The target is a GNAT family N-acetyltransferase.

Target sequence: MNIRKAKAADIDAIEKIYDDIHTAEEKGEQTTGWIRGVYPVRATAEAGLRRGDLYVMDDGGRLLGSAMINYIQVDVYKDGKWEYEAADDEVCVLHTLVISPCAKGRGCGRAFLKFYEDYALQHGCHELRIDTNERNTVARAMYKKHGYKEIGIVPTVFNGIPNVMLVMLEKRI

Starting minibinder sequence: MISPSLQRNIRRYIRARQLFFFYLRKFLEMEEDGEYDEEIANFLERLEKQIEELYAKIIKQIREM

Backbone model:
Amino acid sequence: MNIRKAKAADIDAIEKIYDDIHTAEEKGEQTTGWIRGVYPVRATAEAGLRRGDLYVMDDGGRLLGSAMINYIQVDVYKDGKWEYEAADDEVCVLHTLVISPCAKGRGCGRAFLKFYEDYALQHGCHELRIDTNERNTVARAMYKKHGYKEIGIVPTVFNGIPNVMLVMLEKRI
Amino acid sequence: MISPSLQRNIRRYIRARQLFFFYLRKFLEMEEDGEYDEEIANFLERLEKQIEELYAKIIKQIREM
């Protein structure tokens, strides 16, 4: 199991993971608050590839998950009651963490969080900020288990969807 | 001698400038392909402000030495 930068050849597999997540949510098997055709979509991954901030978890050629790791805070973060003051160059953000439903129970989320935290330290960032949909209780529990503190819940328009409630999470390392 | 605080601000300034050039290049490459990434544009604007603030802070610290 190896977390590495995505390549162009990975895009089809990442899109499949997005599709499987959307299917699982439509069946009531998980709650992300995302909508098929809106976010995440193939173009989401393509943009991350072009920015150079898209990562994948590769297990012998099979992709188990994906995320984007960068320094670009979501717009609503300006309204956050963050415990630690930090400038944009000091904050590392994890976006769009997805784990294939077929890889459930293998510690993939934990491995991605460890990689993200190591990445942040290597790049001089000691302030970690993440958000997730308030209804995504699985993600919220995972972040809490790994030391992230929920600092607030704010309403937003997320990818054109009004009244999305985002939980903002913070960890200082 | 350079204080730990001044050393940190210099490293942050250099890093912010490196991030700015990296994302500016990506923004321009995407624009040449007919794509406009508003998130990168907004980030570049925020980085520019941070660079300006860090520079001012560094100069003030040097003058107070």

Every structure and every effect on binding described here is computed, not measured.

## Step 1: R15V

What does R15V do in the binder's first helix, where the arginine has no reliable contacts because the starting design has no settled position on the target? The variant is predicted to bind worse and is dropped. Its position is also uncertain, so contacts cannot explain the result.

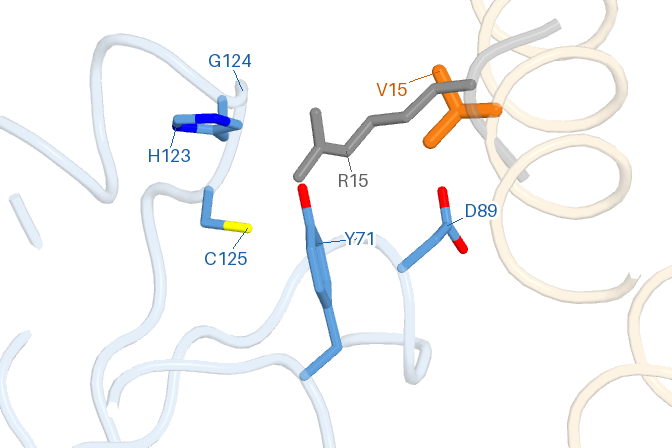
R15V near target Y71, D89 and H123, with the old side chain gray, the new one orange and target residues blue. Each close-up shows one of several predicted models, with close polar atoms joined by dashes; the description keeps to bonds found in a majority of the models.

## Step 2: Q50Y

How about Q50Y, replacing a second-helix glutamine that likewise has no known partner? Predicted affinity is lower, and the starting design stays. The variant has no dependable pose to show why.

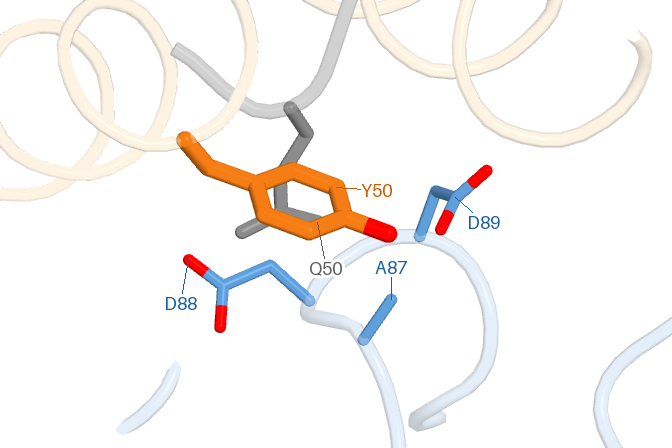
Q50Y beside target A87, D88 and D89.

## Step 3: R12K/Y23M/F43M

What happens with R12K/Y23M/F43M, which spans both helices at positions without established contacts? The combination is predicted to be harmful and is discarded. Placement remains uncertain, and no single swap can be blamed.

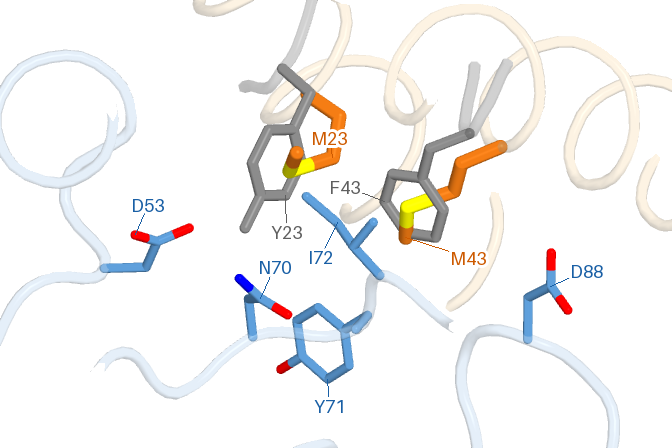
F43M and Y23M near target Y71, I72 and D88.

## Step 4: R12E/Q50M

Does R12E/Q50M, reversing a charge and removing an amide where neither has a clear partner, change anything? Predicted binding is weaker, so neither swap is kept. No trustworthy contacts emerge to explain it.

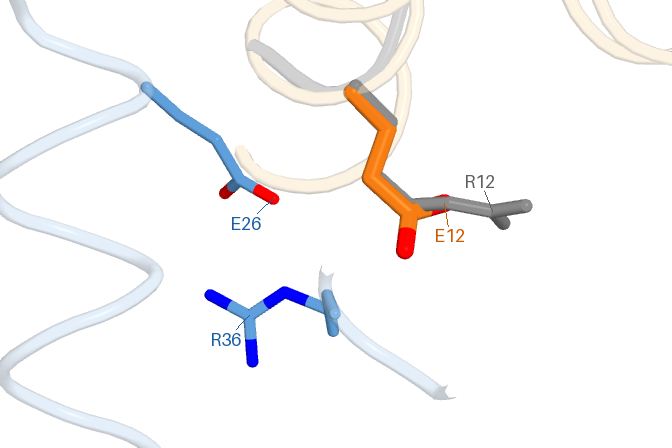
R12E near target E26 and R36, with the designs overlaid.

## Step 5: R15Y/Y23L

What comes of R15Y/Y23L, at first-helix positions whose contacts are undefined? This pair is predicted to bind worse than the start and is set aside. The binder again cannot be placed reliably, leaving the cause open.

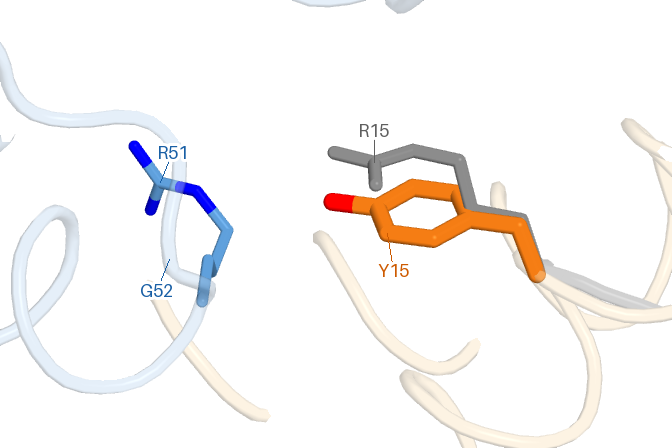
R15Y near target R51 and G52, with the designs overlaid.

## Step 6: F22Y

What about F22Y, adding a hydroxyl to a first-helix ring with no established partner? Predicted affinity is higher, making this the best design so far. The binder now has a credible pose, in which Y22 hydrogen-bonds to the backbone of target R51. Phenylalanine's side chain cannot make that bond, which may help settle the binder.

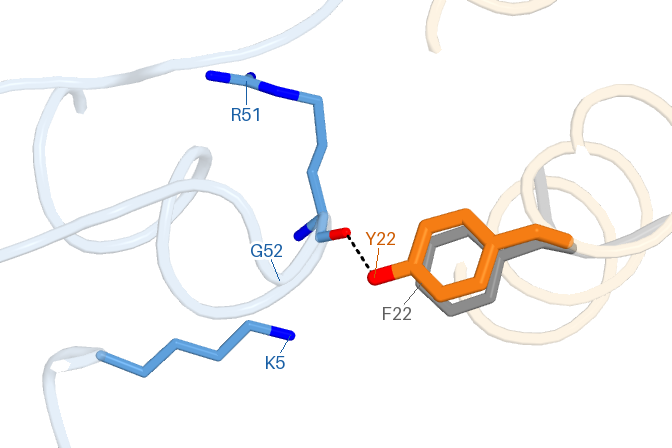
F22Y near target K5, R51 and G52.

## Step 7: E39N

How does E39N fare, where the second-helix glutamate only grazes target I72? It is predicted to be helpful and is carried forward. N39 hydrogen-bonds to the backbone of target D75. Elsewhere, binder K26 bonds to the backbone of target R50, while binder M30 loses contact with target R50 and R51. A neutral amide probably suits the neighborhood of acidic D75 better than another negative charge.

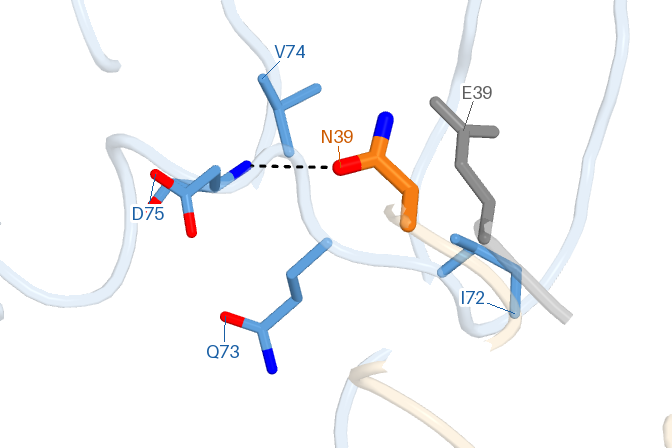
E39N beside target I72, Q73, V74 and D75.

## Step 8: F43L

What does F43L do to a second-helix position whose ring rests against target Y71, I72 and D88? Predicted binding is weaker than for the best design so far, so F43 stays. Leucine retains I72 and D88 but loses Y71, which binder Y23 now touches, and binder Q50 stops packing against target D89. The smaller side chain may fill this spot less well.

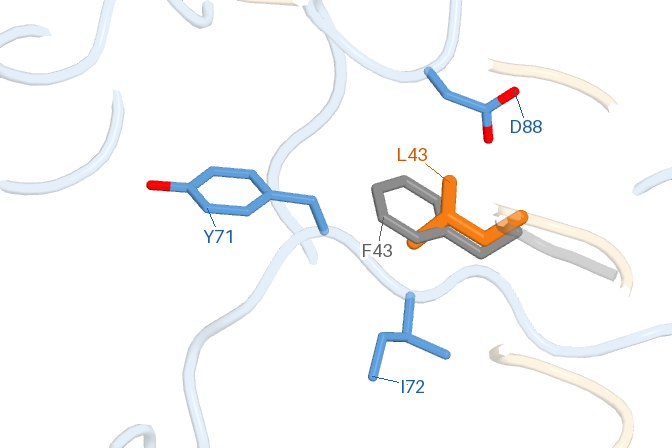
F43L beside target Y71, I72 and D88.

## Step 9: I2L/F43K

What if I2L/F43K replaces that same ring along with a loop residue lacking any lasting target contact? The pair is predicted to bind better, and both swaps are kept. L2 has no steady partner and K43 only brushes target Q73 and D88, but the binder shifts. Its R8 gains a salt bridge to target E90, and its R15 packs against and hydrogen-bonds to target Y71. Binder Y22 and K26 lose their bonds to the target backbone, and binder Y23 leaves target I72. The gain may come from this repositioning, though neither swap can be credited alone.

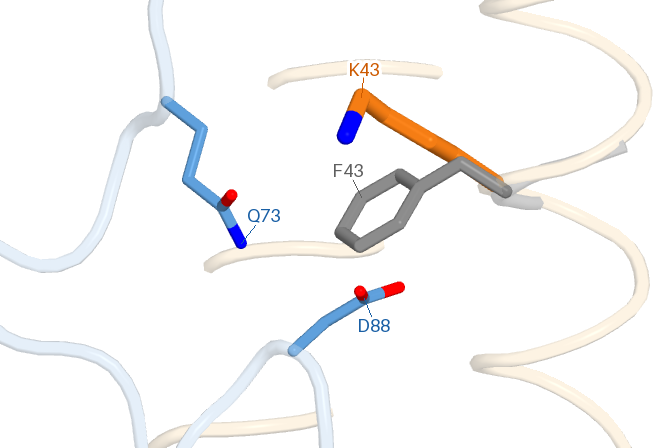
F43K near target Q73 and D88, with the designs overlaid.

## Step 10: R12D/L19T

What follows from R12D/L19T, when binder R12 forms salt bridges with target D89 and E90, and binder L19 lies against target Y71 and D89? Predicted affinity is far lower, and the pair is rejected. No reliable pose remains. Aspartate probably repels the acidic patch and threonine offers less packing surface, but their effects cannot be separated.

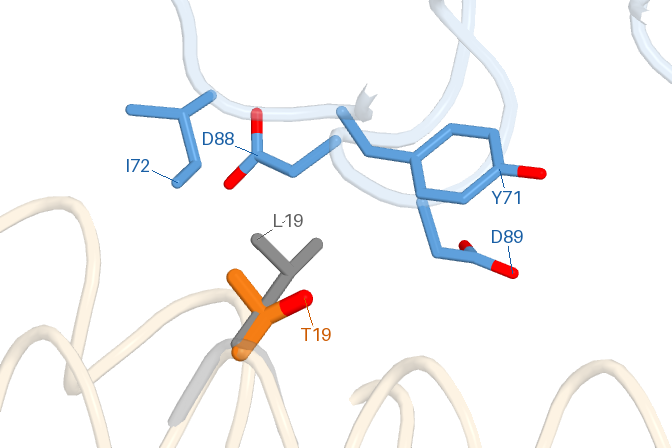
L19T near target Y71, I72, D88 and D89, with the designs overlaid.

## Step 11: R15Y/R46Y/Q50V

How does the design respond to R15Y/R46Y/Q50V? Beforehand, binder R15 hydrogen-bonds to target Y71 and the backbones of D89 and H123, binder R46 forms a salt bridge with target D88, and binder Q50 hydrogen-bonds to target D89. The variant is predicted to bind much worse and is dropped. Its placement becomes uncertain, plausibly because the swaps together strip away positive charges and hydrogen bonds facing an acidic surface.

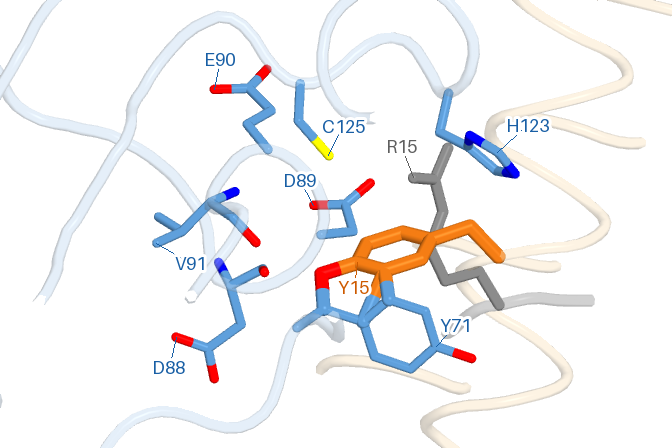
R15Y near target Y71, D89, E90 and H123.

## Step 12: R11Q/M30K/Q50R

What results from R11Q/M30K/Q50R, where binder R11 and M30 have no persistent contacts and binder Q50 hydrogen-bonds to target D89? Predicted binding is stronger, and all three swaps join the best design so far. Binder R50 packs against target A87 and D89 and forms salt bridges with D89 and E90. The new Q11 touches target H123, while K30 stays free.

Binder L19 and L47 also reach target D88, and binder R12 trades its salt bridge with target D89 for a bond to the backbone of target G124. Binder R8 loses its salt bridge, and binder R15 its hydrogen bond to target Y71. Charge pairing at position 50 is a likely contributor, though it is not tested alone.

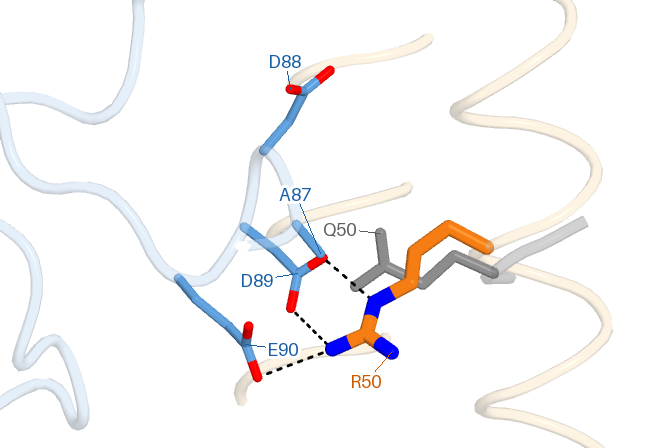
Q50R beside target A87, D88, D89 and E90.

## Step 13: R12H/D37S

What about R12H/D37S, given that binder R12 pairs with target E90 and bonds to the G124 backbone, while D37 in the binder's loop has no regular partner? The swaps are predicted to be helpful and are carried forward. H12 hydrogen-bonds to target D89 and to the backbones of D89 and G124, nestling against both and E90. S37 makes no steady contact. The compact ring may fit this spot better, and losing D37's charge may help near an acidic surface, but the contributions are unresolved.

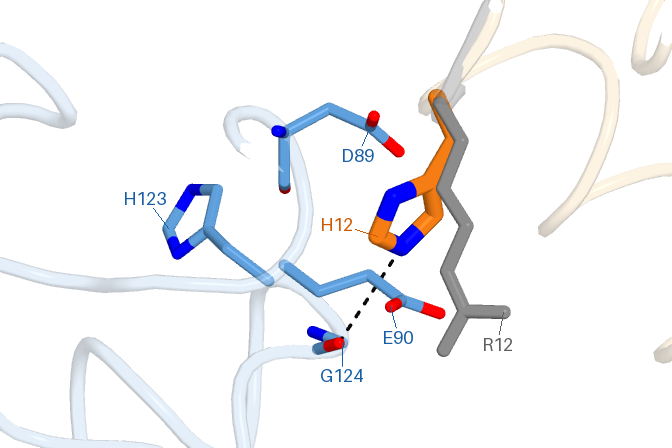
R12H beside target D89, E90, H123 and G124.

## Step 14: K49R

Does K49R matter, at a second-helix position without a stable target contact? Predicted affinity is about the same, so K49 stays. Arginine keeps the charge and finds no partner either, which probably explains the result.

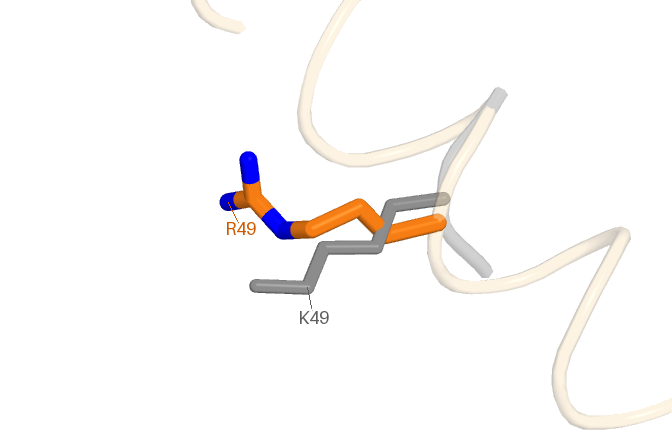
K49R, with no target residue close enough to draw.

## Step 15: Y22W

What does Y22W do where the binder's tyrosine now leans on target I72? It is predicted to be harmless but brings no clear gain, so Y22 remains. Tryptophan also touches I72, and binder K43 gains a salt bridge with target D88. Either ring seems adequate for this packing.

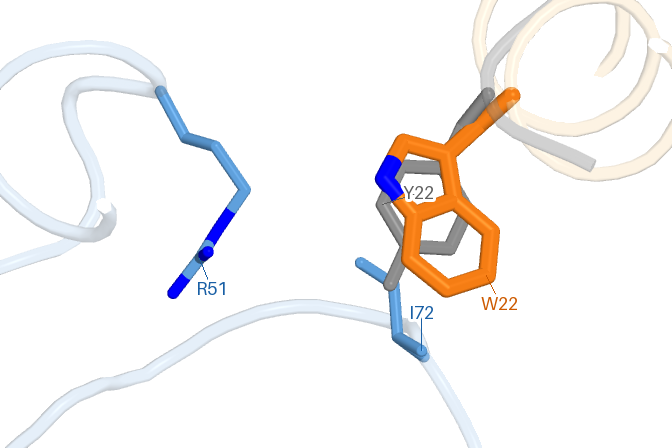
Y22W near target R51 and I72.

## Step 16: R15E/R50N

What is the effect of R15E/R50N, when binder R15 contacts target Y71, D89 and H123, and binder R50 forms salt bridges with target D89 and E90? Predicted binding is far weaker, and the pair is discarded. The binder loses its defined pose, probably because an acid and a neutral amide replace arginines facing negative charges. Neither swap's share is known.

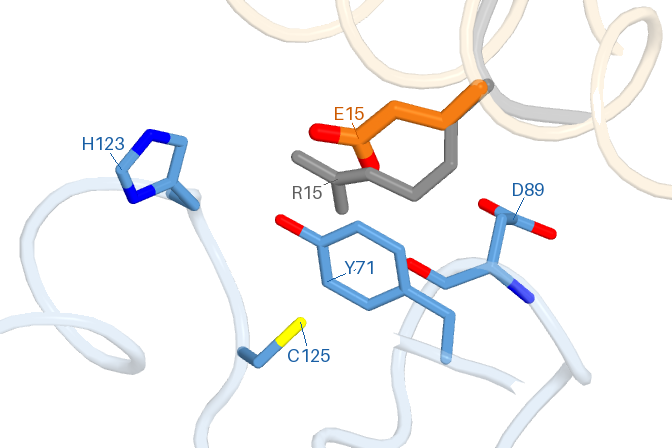
R15E near target Y71, D89, H123 and C125, with the designs overlaid.

## What does this target want from a binder?

The best design overall comes from step 13. It carries I2L/R11Q/R12H/F22Y/M30K/D37S/E39N/F43K/Q50R and is predicted to bind far better than the start, with a confidently modelled interface.

Final sequence: MLSPSLQRNIQHYIRARQLFFYYLRKFLEKEEDGEYSENIANKLERLEKRIEELYAKIIKQIREM

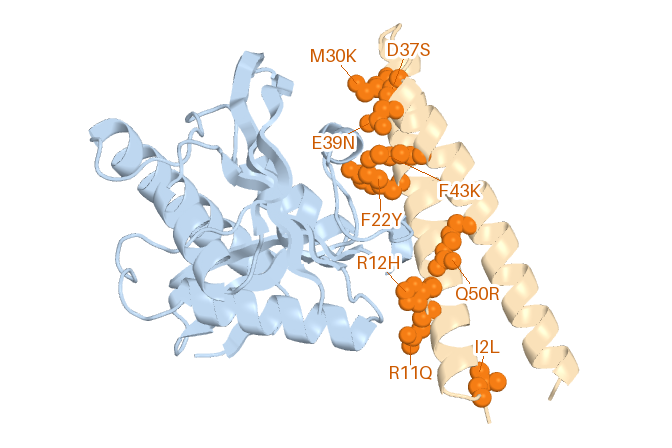
The final complex, with the target pale blue, the binder pale orange and side chains that differ from the start as orange spheres.

The predictions favor positive charges and hydrogen-bond donors facing the target's acidic D88, D89 and E90. On the binder, R46 and R50 supply salt bridges, while H12 and R15 bond to the target backbone around D89, H123 and G124. Nonpolar binder residues support them: A16 against target D89, L19 against target Y71, D88 and D89, and L47 against target D88. The predictions also favor neutral N39, which ends up against target K78, and accept tyrosine or tryptophan at binder position 22 against target I72.

They disfavor replacing binder R15, placing acids at positions 12 or 15, and putting aromatic or nonpolar side chains at 50. Combinations that remove binder L19, R46 or R50 are also predicted to be very harmful. Much of this evidence comes from grouped swaps, so it supports the overall pattern more firmly than any single choice.